A helical minibinder against a dirigent protein

An aspartate lies on one of the strands of a dirigent protein from Ranunculales, a charge set among leucine, proline and aromatic side chains. This protein is the target, and the sequence used may represent only one domain of it. All structures and binding outcomes described here come from computation, not from measurement.

The target sequence is: MANFFAILSMFAIFYMNNKVADGLPSFGNAMDPIKFGLKMEKLTHLQVYWHDKPSGPVPTTILVASANFTNPTIGFGSIIVIDDALTVGPELDSELVGRAQGSYVLASLAGQPAAAVMSMTFAFTAGEYNGSSISIAGRNTVLSAVREMPITGGTGVFRFARGYVQLRTHFFDTNGDASVKYDIYALHY

The starting binder, 85 residues long, is: MDDKELDFANFAFFFRIFLMNLARNSNGNKDGDDDDNKNLKESYEYFKSALEELLEKAKKDDDDDELVKQLEKMLEKLEEAYKKQ

Structure prediction before any mutation:
């Protein structure tokens, strides 16, 4: 008789721990990551220059929305779309290795550090990473000497990528064009 | 960082954004919002006045020929972009 309650308690505990997902749709399976090819991670360092070019007859950077300016030193609420060159060297005419495509928004009020929220894909078009991409999204304190954003993913050789990028402005010219050095630290398989 | 260094870095950054606003506005959205046009003119006057002050100071105090050249180009770009409005 005492074992009946012990058995019943074991069933209750087992039932609570092993609930059957009856009636749930089946549209996925667990996979073995090693059999899929997810072995030891690699750390890849890339160094590229990002060129934000609103000037000239073919701008790569376009303002598509803005708030009305009541204080011209804010820029809060501006939305910019980009298709920016990525190059090996700091000059725009150095070897092209990809495109940074996406958008950024100016997301700082007066009295806050100037900040853009970026959402970009770096699509590589040269070298051993041709056809692969790294996705970057985060807060960019544009006036900081060095600032960071996370890697949010990748494609091709950068599938499952995580890590971070470090940015240093190289120059900012009188046409409003900017060149920013990106150090990319991608952890991937 | 002192207030003057931060002010110029902020100024240059937002000057770029204002040039992009002028380019967007000149490419044909004239929806007749008087508050938008008034704000645009006030922003132009702000940047023009600030550039003229910086230029006067650079010629007088620092004699930095490269900075003077940069400020003169910024003023030229501002006037060119605003003329298209």
């Amino acid at each position: 008789m005492a074992n009946f309650f012990a058995i019943l308690s074991m069933f209750a505990i087992f039932y609570m721990n092993n609930k059957v997902a009856d009636g749930l749709p089946s549209f996925g399976n667990a996979m073995d990551p090693i059999k899929f090819g997810l072995k030891m991670e690699k750390l890849t360092h890339l160094q590229v220059y990002w060129h934000d070019k609103p000037s000239g007859p073919v701008p790569t950077t376009i303002l598509v929305a803005s708030a009305n300016f009541t204080n011209p030193t804010i820029g809060f609420g501006s939305i910019i779309v980009i298709d920016d060159a990525l190059t090996v060297g700091p000059e725009l005419d150095s070897e092209l290795v990809g495109r940074a495509q996406g958008s950024y928004v100016l997301a700082s009020l007066a009295g806050q550090p100037a900040a853009a929220v970026m959402s970009m894909t770096f699509a590589f078009t040269a070298g051993e990473y041709n056809g692969s991409s790294i996705s970057i999204a985060g807060r960019n304190t544009v006036l900081s000497a060095v600032r960071e954003m996370p890697i949010t993913g990748g494609t091709g050789v950068f599938r499952f990528a995580r890590g971070y990028v470090q940015l240093r402005t190289h120059f900012f010219d009188t046409n409003g064009d900017a060149s920013v050095k990106y150090d990319i630290y991608a952890l991937h398989y | 960082m002192d207030d003057k260094e931060l002010d110029f870095a902020n100024f240059a950054f937002f000057f770029r954004i204002f040039l992009m606003n002028l380019a967007r506005n000149s490419n044909g959205n004239k929806d007749g919002d008087d508050d938008d046009n008034k704000n645009l003119k006030e922003s132009y006057e702000y940047f023009k006045s600030a550039l003229e002050e910086l230029l006067e100071k650079a010629k007088k105090d620092d004699d930095d020929d490269e900075l003077v050249k940069q400020l003169e180009k910024m003023l030229e770009k501002l006037e060119e972009a605003y003329k298209k409005q």

The binder has three helices. The first lies across the site, where its R16 meets that aspartate, D52. The second borders the target loop around F69, and the third reaches the loop carrying T174. Every substitution is made in the binder and judged against the current lead, which at first is the starting design.

The first round tries A12->Y/Y46->N. Binder A12 has no steady partner, while Y46 rests against target P72 and T73. After these substitutions, the predicted affinity is far lower, and the variant cannot be placed reliably on the target. Losing a ring that covers a proline may be costly, or the new tyrosine may crowd the first helix; the two effects cannot be separated.

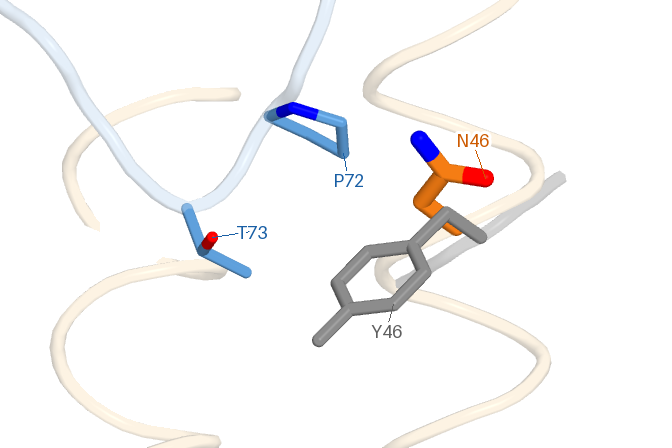
Y46->N laid onto the earlier design's pose beside P72 and T73, with the old side chain gray, the new one orange and target residues blue. Throughout, dashed lines are the polar contacts of just the one model drawn; the text counts only contacts that most of the models share.

Next comes R16->L/D36->A. Binder R16 forms a salt bridge with target D52, hydrogen bonds to Y104 and the G176 backbone, and lies against P54 and F172; D36 has no lasting contact. Think of this pair as a predicted downgrade to binding. The variant's position is uncertain, but leucine can supply neither the charge nor the hydrogen bonds of arginine, which makes it the likelier cause.

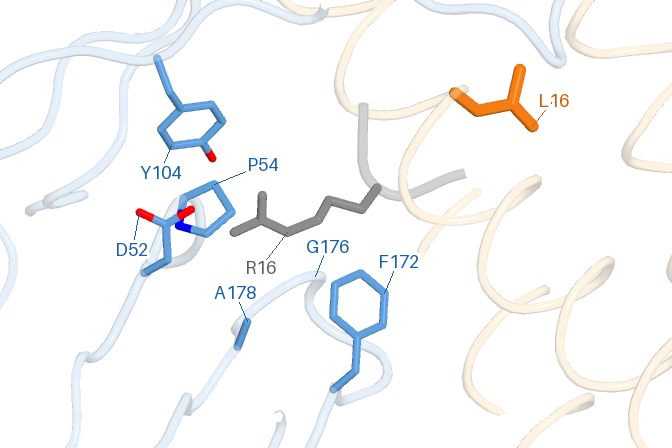
R16->L laid onto the earlier design's pose, among target D52, P54, Y104, F172 and G176.

N10->E changes a first-helix residue that touches target L143. The variant is compared with the current lead, and its predicted binding is better. E10 still touches L143, and binder M20 loses target I80, so the contacts do not explain the gain. Glutamate may help by favoring a helix more than asparagine does. This variant becomes the current lead.

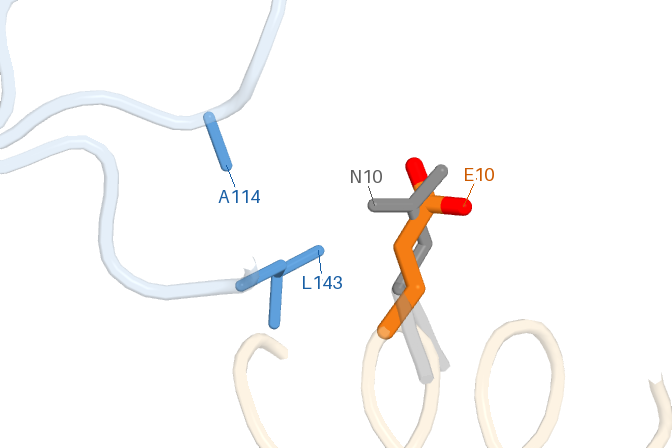
N10->E beside target A114 and L143.

R24->Y replaces an arginine that lies along target L63 and V64 and hydrogen bonds to the V64 backbone. With this substitution, the modelled binder ends up binding about as well as before. The ring spreads over target L63, V64, A65 and S66 but gives up the hydrogen bond, perhaps an even trade. The lead keeps R24.

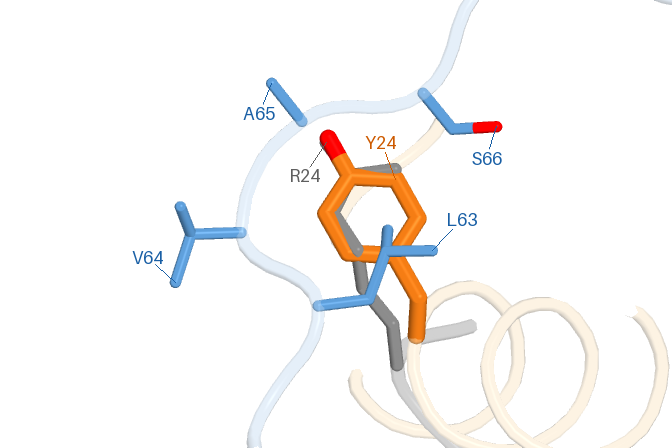
R24->Y along target L63, V64, A65 and S66.

In E10->V/I17->T, the original residues touch target L143 and L106, respectively. If both substitutions were made, binding would be expected to suffer badly. Each new residue keeps the same partner, so the contacts give no explanation. Threonine may bring an unwelcome hydroxyl to a hydrophobic spot, and both replacements are relatively poor helix formers.

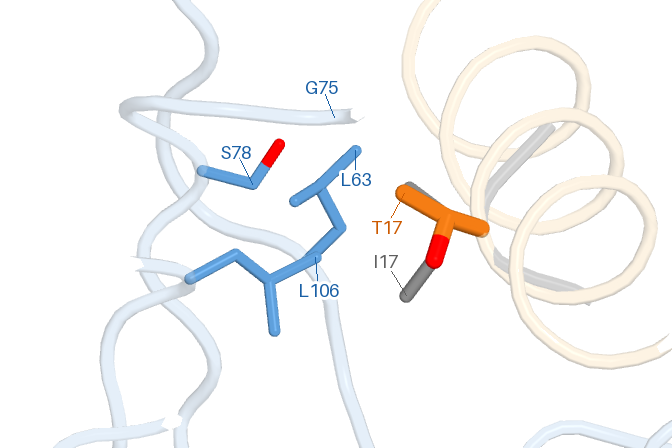
I17->T near target L63, G75, S78 and L106.

The following round combines F15->L/R24->Q/N39->E. Binder F15 grazes target T174, R24 holds L63 and V64, and N39 brushes N68. Once these substitutions are introduced, the design becomes a far weaker binder in the prediction. L15 has no steady partner, Q24 keeps only L63, and E39 skims target N68 through T70. Binder M20 regains target I80, but Y46 loses P72. Several small losses may be adding up.

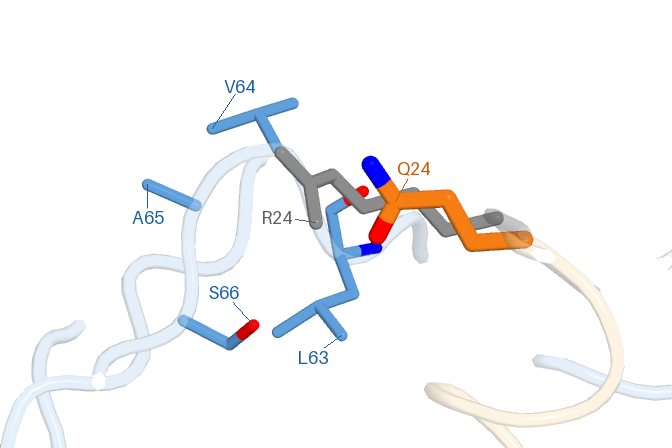
R24->Q beside target L63, V64, A65 and S66.

I17->P alters the residue that meets target L106 from the middle of the first helix. After this substitution, the computed affinity is far lower, and no dependable bound arrangement emerges. Proline cannot donate the backbone hydrogen bond a helix needs, so it probably distorts the segment carrying most of the interface.

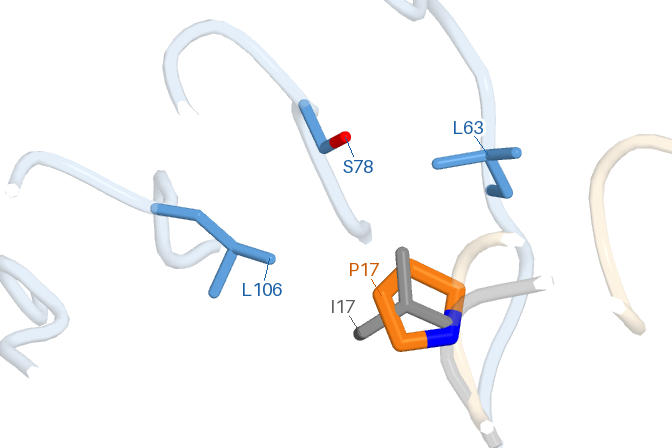
I17->P near target L63, S78 and L106.

With E10->I/L19->F/N39->Q, the residues replaced are one that touches target L143 and two that skim N175 and N68. Think of the trio as a large downgrade to predicted binding. The complex is too uncertain for contacts to be read. A beta-branched residue at position 10 again accompanies a loss, though other substitutions share the blame each time.

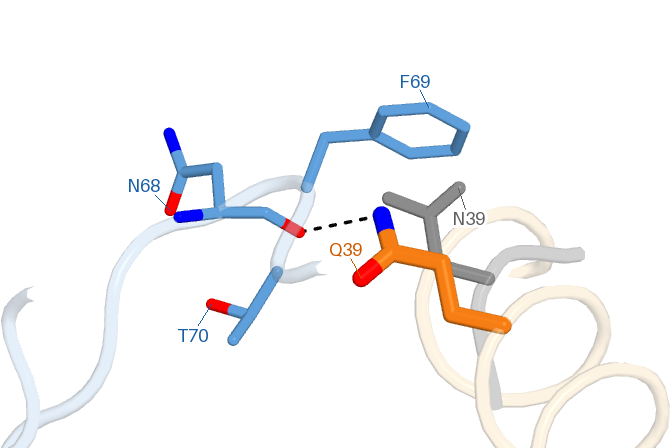
N39->Q beside target N68, F69 and T70.

Q70->S shortens a third-helix side chain that leans on target T174. Set against the current lead, the variant has equivalent predicted binding. Serine only just reaches T174, which suggests that the glutamine's contact contributes little. The lead is unchanged.

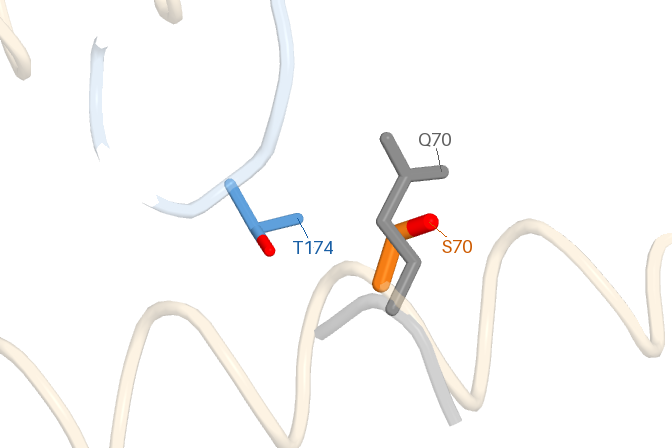
Q70->S next to target T174.

M20->V/Q70->R changes that same neighbor of T174, along with a methionine that reaches among target P54, T61 and L63. As for this pair, the binder is predicted to end up binding far worse, with no trustworthy placement. Short, branched valine probably cannot fill the space that methionine occupies, although the added bulk and charge at position 70 could also matter.

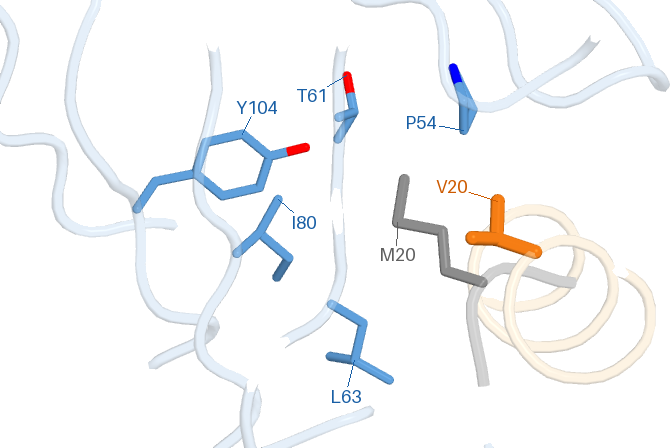
M20->V among target P54, T61, L63, I80 and Y104.

The next round is A23->K/R24->Y/Q70->S. Binder A23 has no regular contact, R24 meets target L63 and V64, and Q70 meets T174. If all three were made, the prediction is that binding would improve. K23 hydrogen bonds to the target backbone at P54 and G56, while Y24 and S70 behave as they do singly; binder R16 loses its bond to target Y104. Since the other two substitutions are each neutral alone, the lysine's reach to the loop backbone is the likeliest source of the gain, though it is not tested by itself. All three pass into the current lead.

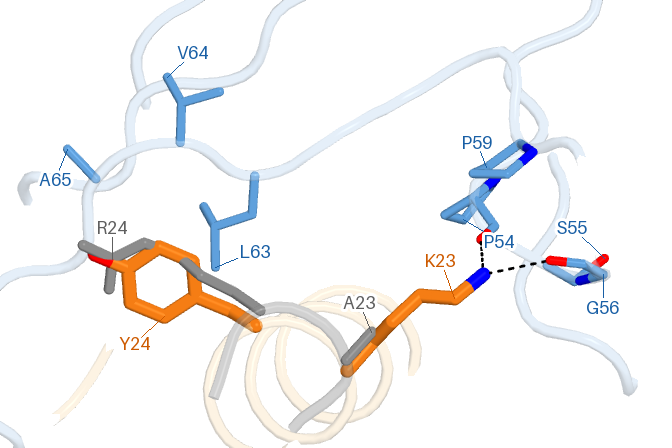
R24->Y and A23->K beside target P54, S55, G56, L63, V64 and A65.

F13->M replaces a ring nestled among target V142, L143 and F172. Once it is introduced, the modelled design becomes a weaker binder. Methionine keeps V142 and L143 but loses F172, suggesting that a broad aromatic face spans this patch better than a flexible chain.

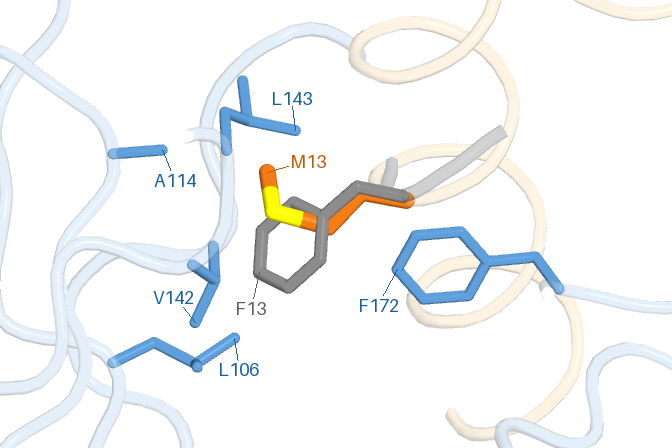
F13->M among target L106, V142, L143 and F172.

F13->Y/K30->I changes the same ring and a binder loop lysine that lies against target F69. After these substitutions, the predicted affinity is about the same. Y13 retains all three partners and I30 retains F69, while binder N21 slips away from target L63. The result fits a preference for an aromatic ring at position 13. Neither substitution is kept.

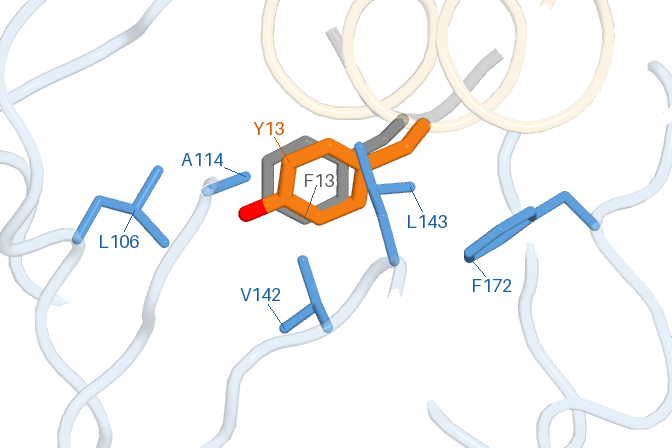
F13->Y among target L106, V142, L143 and F172.

E10->R/I17->V returns to the residues facing target L143 and L106. Think of this pair as neutral for predicted binding. Both contacts persist. Position 10 apparently accepts a long polar side chain of either charge, and position 17 a smaller hydrophobic one. Valine resembles threonine in shape, so the earlier loss with T17 may reflect its polarity or the accompanying V10. The lead stays as it is.

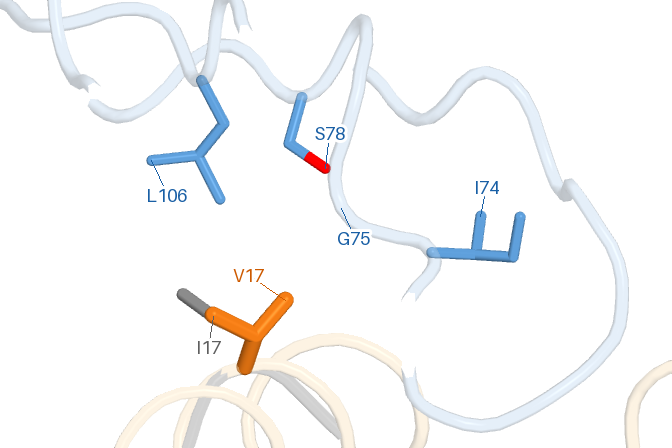
I17->V near target I74, G75, S78 and L106.

In A12->M/F14->D, the alanine touches target F172 in the current lead, and the phenylalanine lies on T73 and I74. Compared with that lead, the variant is predicted to bind better. M12 reaches target F172 and D173, and D14 keeps only I74. Binder F18 and F47 gain target I74, and Y46 trades T73 for N71, while binder S43 and K77 lose their contacts with P72 and N175. Methionine may add useful surface, or removing the ring may let the target loop settle against other aromatics; neither substitution can be credited alone. Both are carried forward.

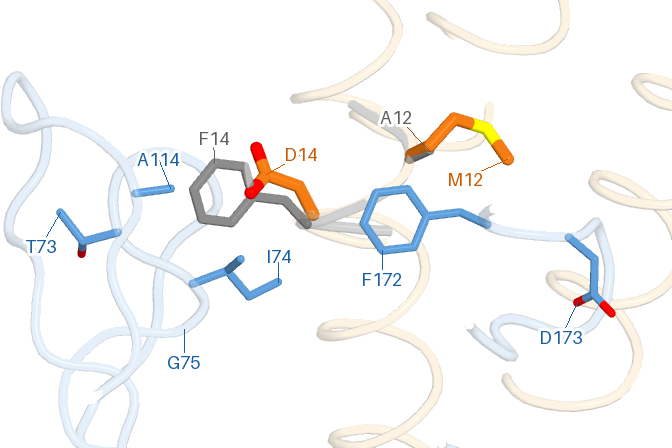
F14->D and A12->M with target T73, I74, G75, F172 and D173.

A9->L enlarges a residue that lightly brushes target L143 and F172. With this substitution, the binder is expected to end up binding about as well as before. Leucine meets both more fully, but binder D14 loses target I74. Extra contact at this edge seems to bring no net benefit, and A9 stays.

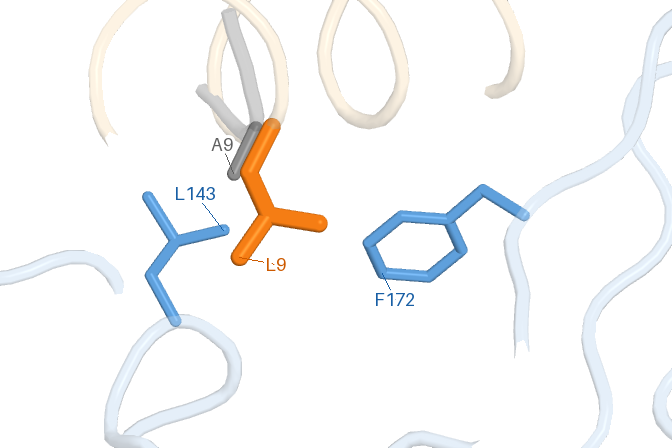
A9->L beside target L143 and F172.

A9->L/N27->R/S43->D joins that substitution to two others. Binder A9 brushes target L143 and F172, N27 has no steady partner, and S43 skims F69 through N71. If these were made, predicted binding would be compromised. R27 and D43 hydrogen bond to the target backbone at L63 and N71, and D43 touches T70, but L9 only grazes L143. Binder F13 trades target L143 for A114, R16 loses a bond to the D52 backbone, and N21 loses L63. The new peripheral bonds may pull the first helix from its central contacts.

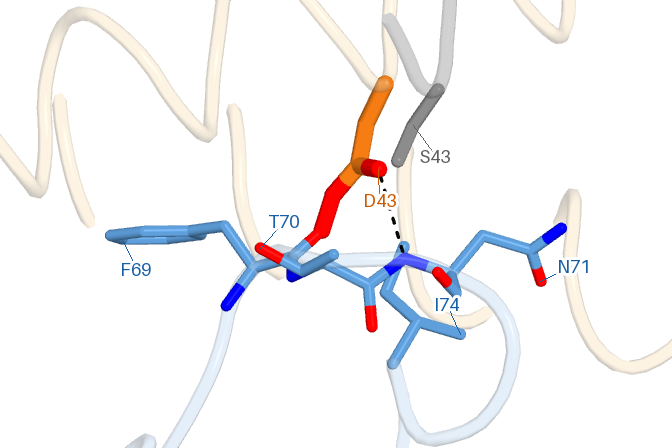
S43->D beside target F69, T70, N71 and I74.

The best design overall carries N10->E/A12->M/F14->D/A23->K/R24->Y/Q70->S. It is predicted to bind far better than the starting design, and its interface is modelled with confidence.

Its sequence is: MDDKELDFAEFMFDFRIFLMNLKYNSNGNKDGDDDDNKNLKESYEYFKSALEELLEKAKKDDDDDELVKSLEKMLEKLEEAYKKQ

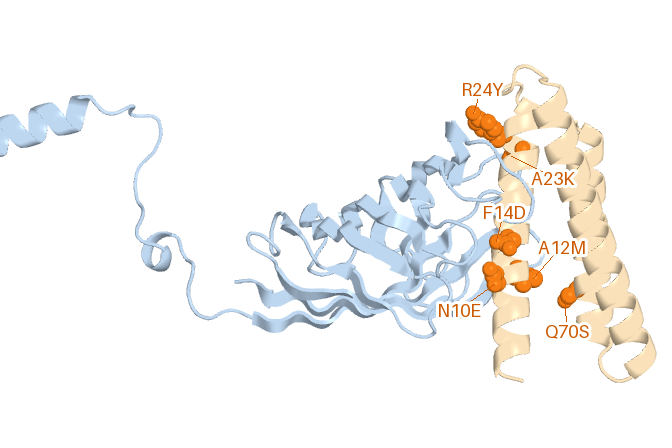
The whole final complex, with the target pale blue, the binder pale orange and side chains that differ from the start shown as orange spheres.

For this target, the predictions favor an unbroken first helix with arginine at binder position 16 to pair with target D52. Around it they favor an aromatic ring at 13 for V142, L143 and F172, isoleucine or valine at 17 for L106, and methionine at 20 for P54 and L63. Binder position 23 appears to suit a lysine that reaches the target backbone at P54 and G56, position 24 takes arginine or tyrosine, and position 10 suits a long polar side chain. Methionine at 12 and aspartate at 14 are favored as a pair. Binder F18, Y46 and F47 cover the target loop from F69 to I74, while position 70 needs little contact with T174.

The predictions argue most directly against proline at binder position 17 and against losing the ring at 13. With less certainty, because other substitutions come with them, they disfavor leucine at 16, threonine at 17, valine at 20, asparagine at 46, beta-branched residues at 10, and new contacts at the rim that come at the expense of the center.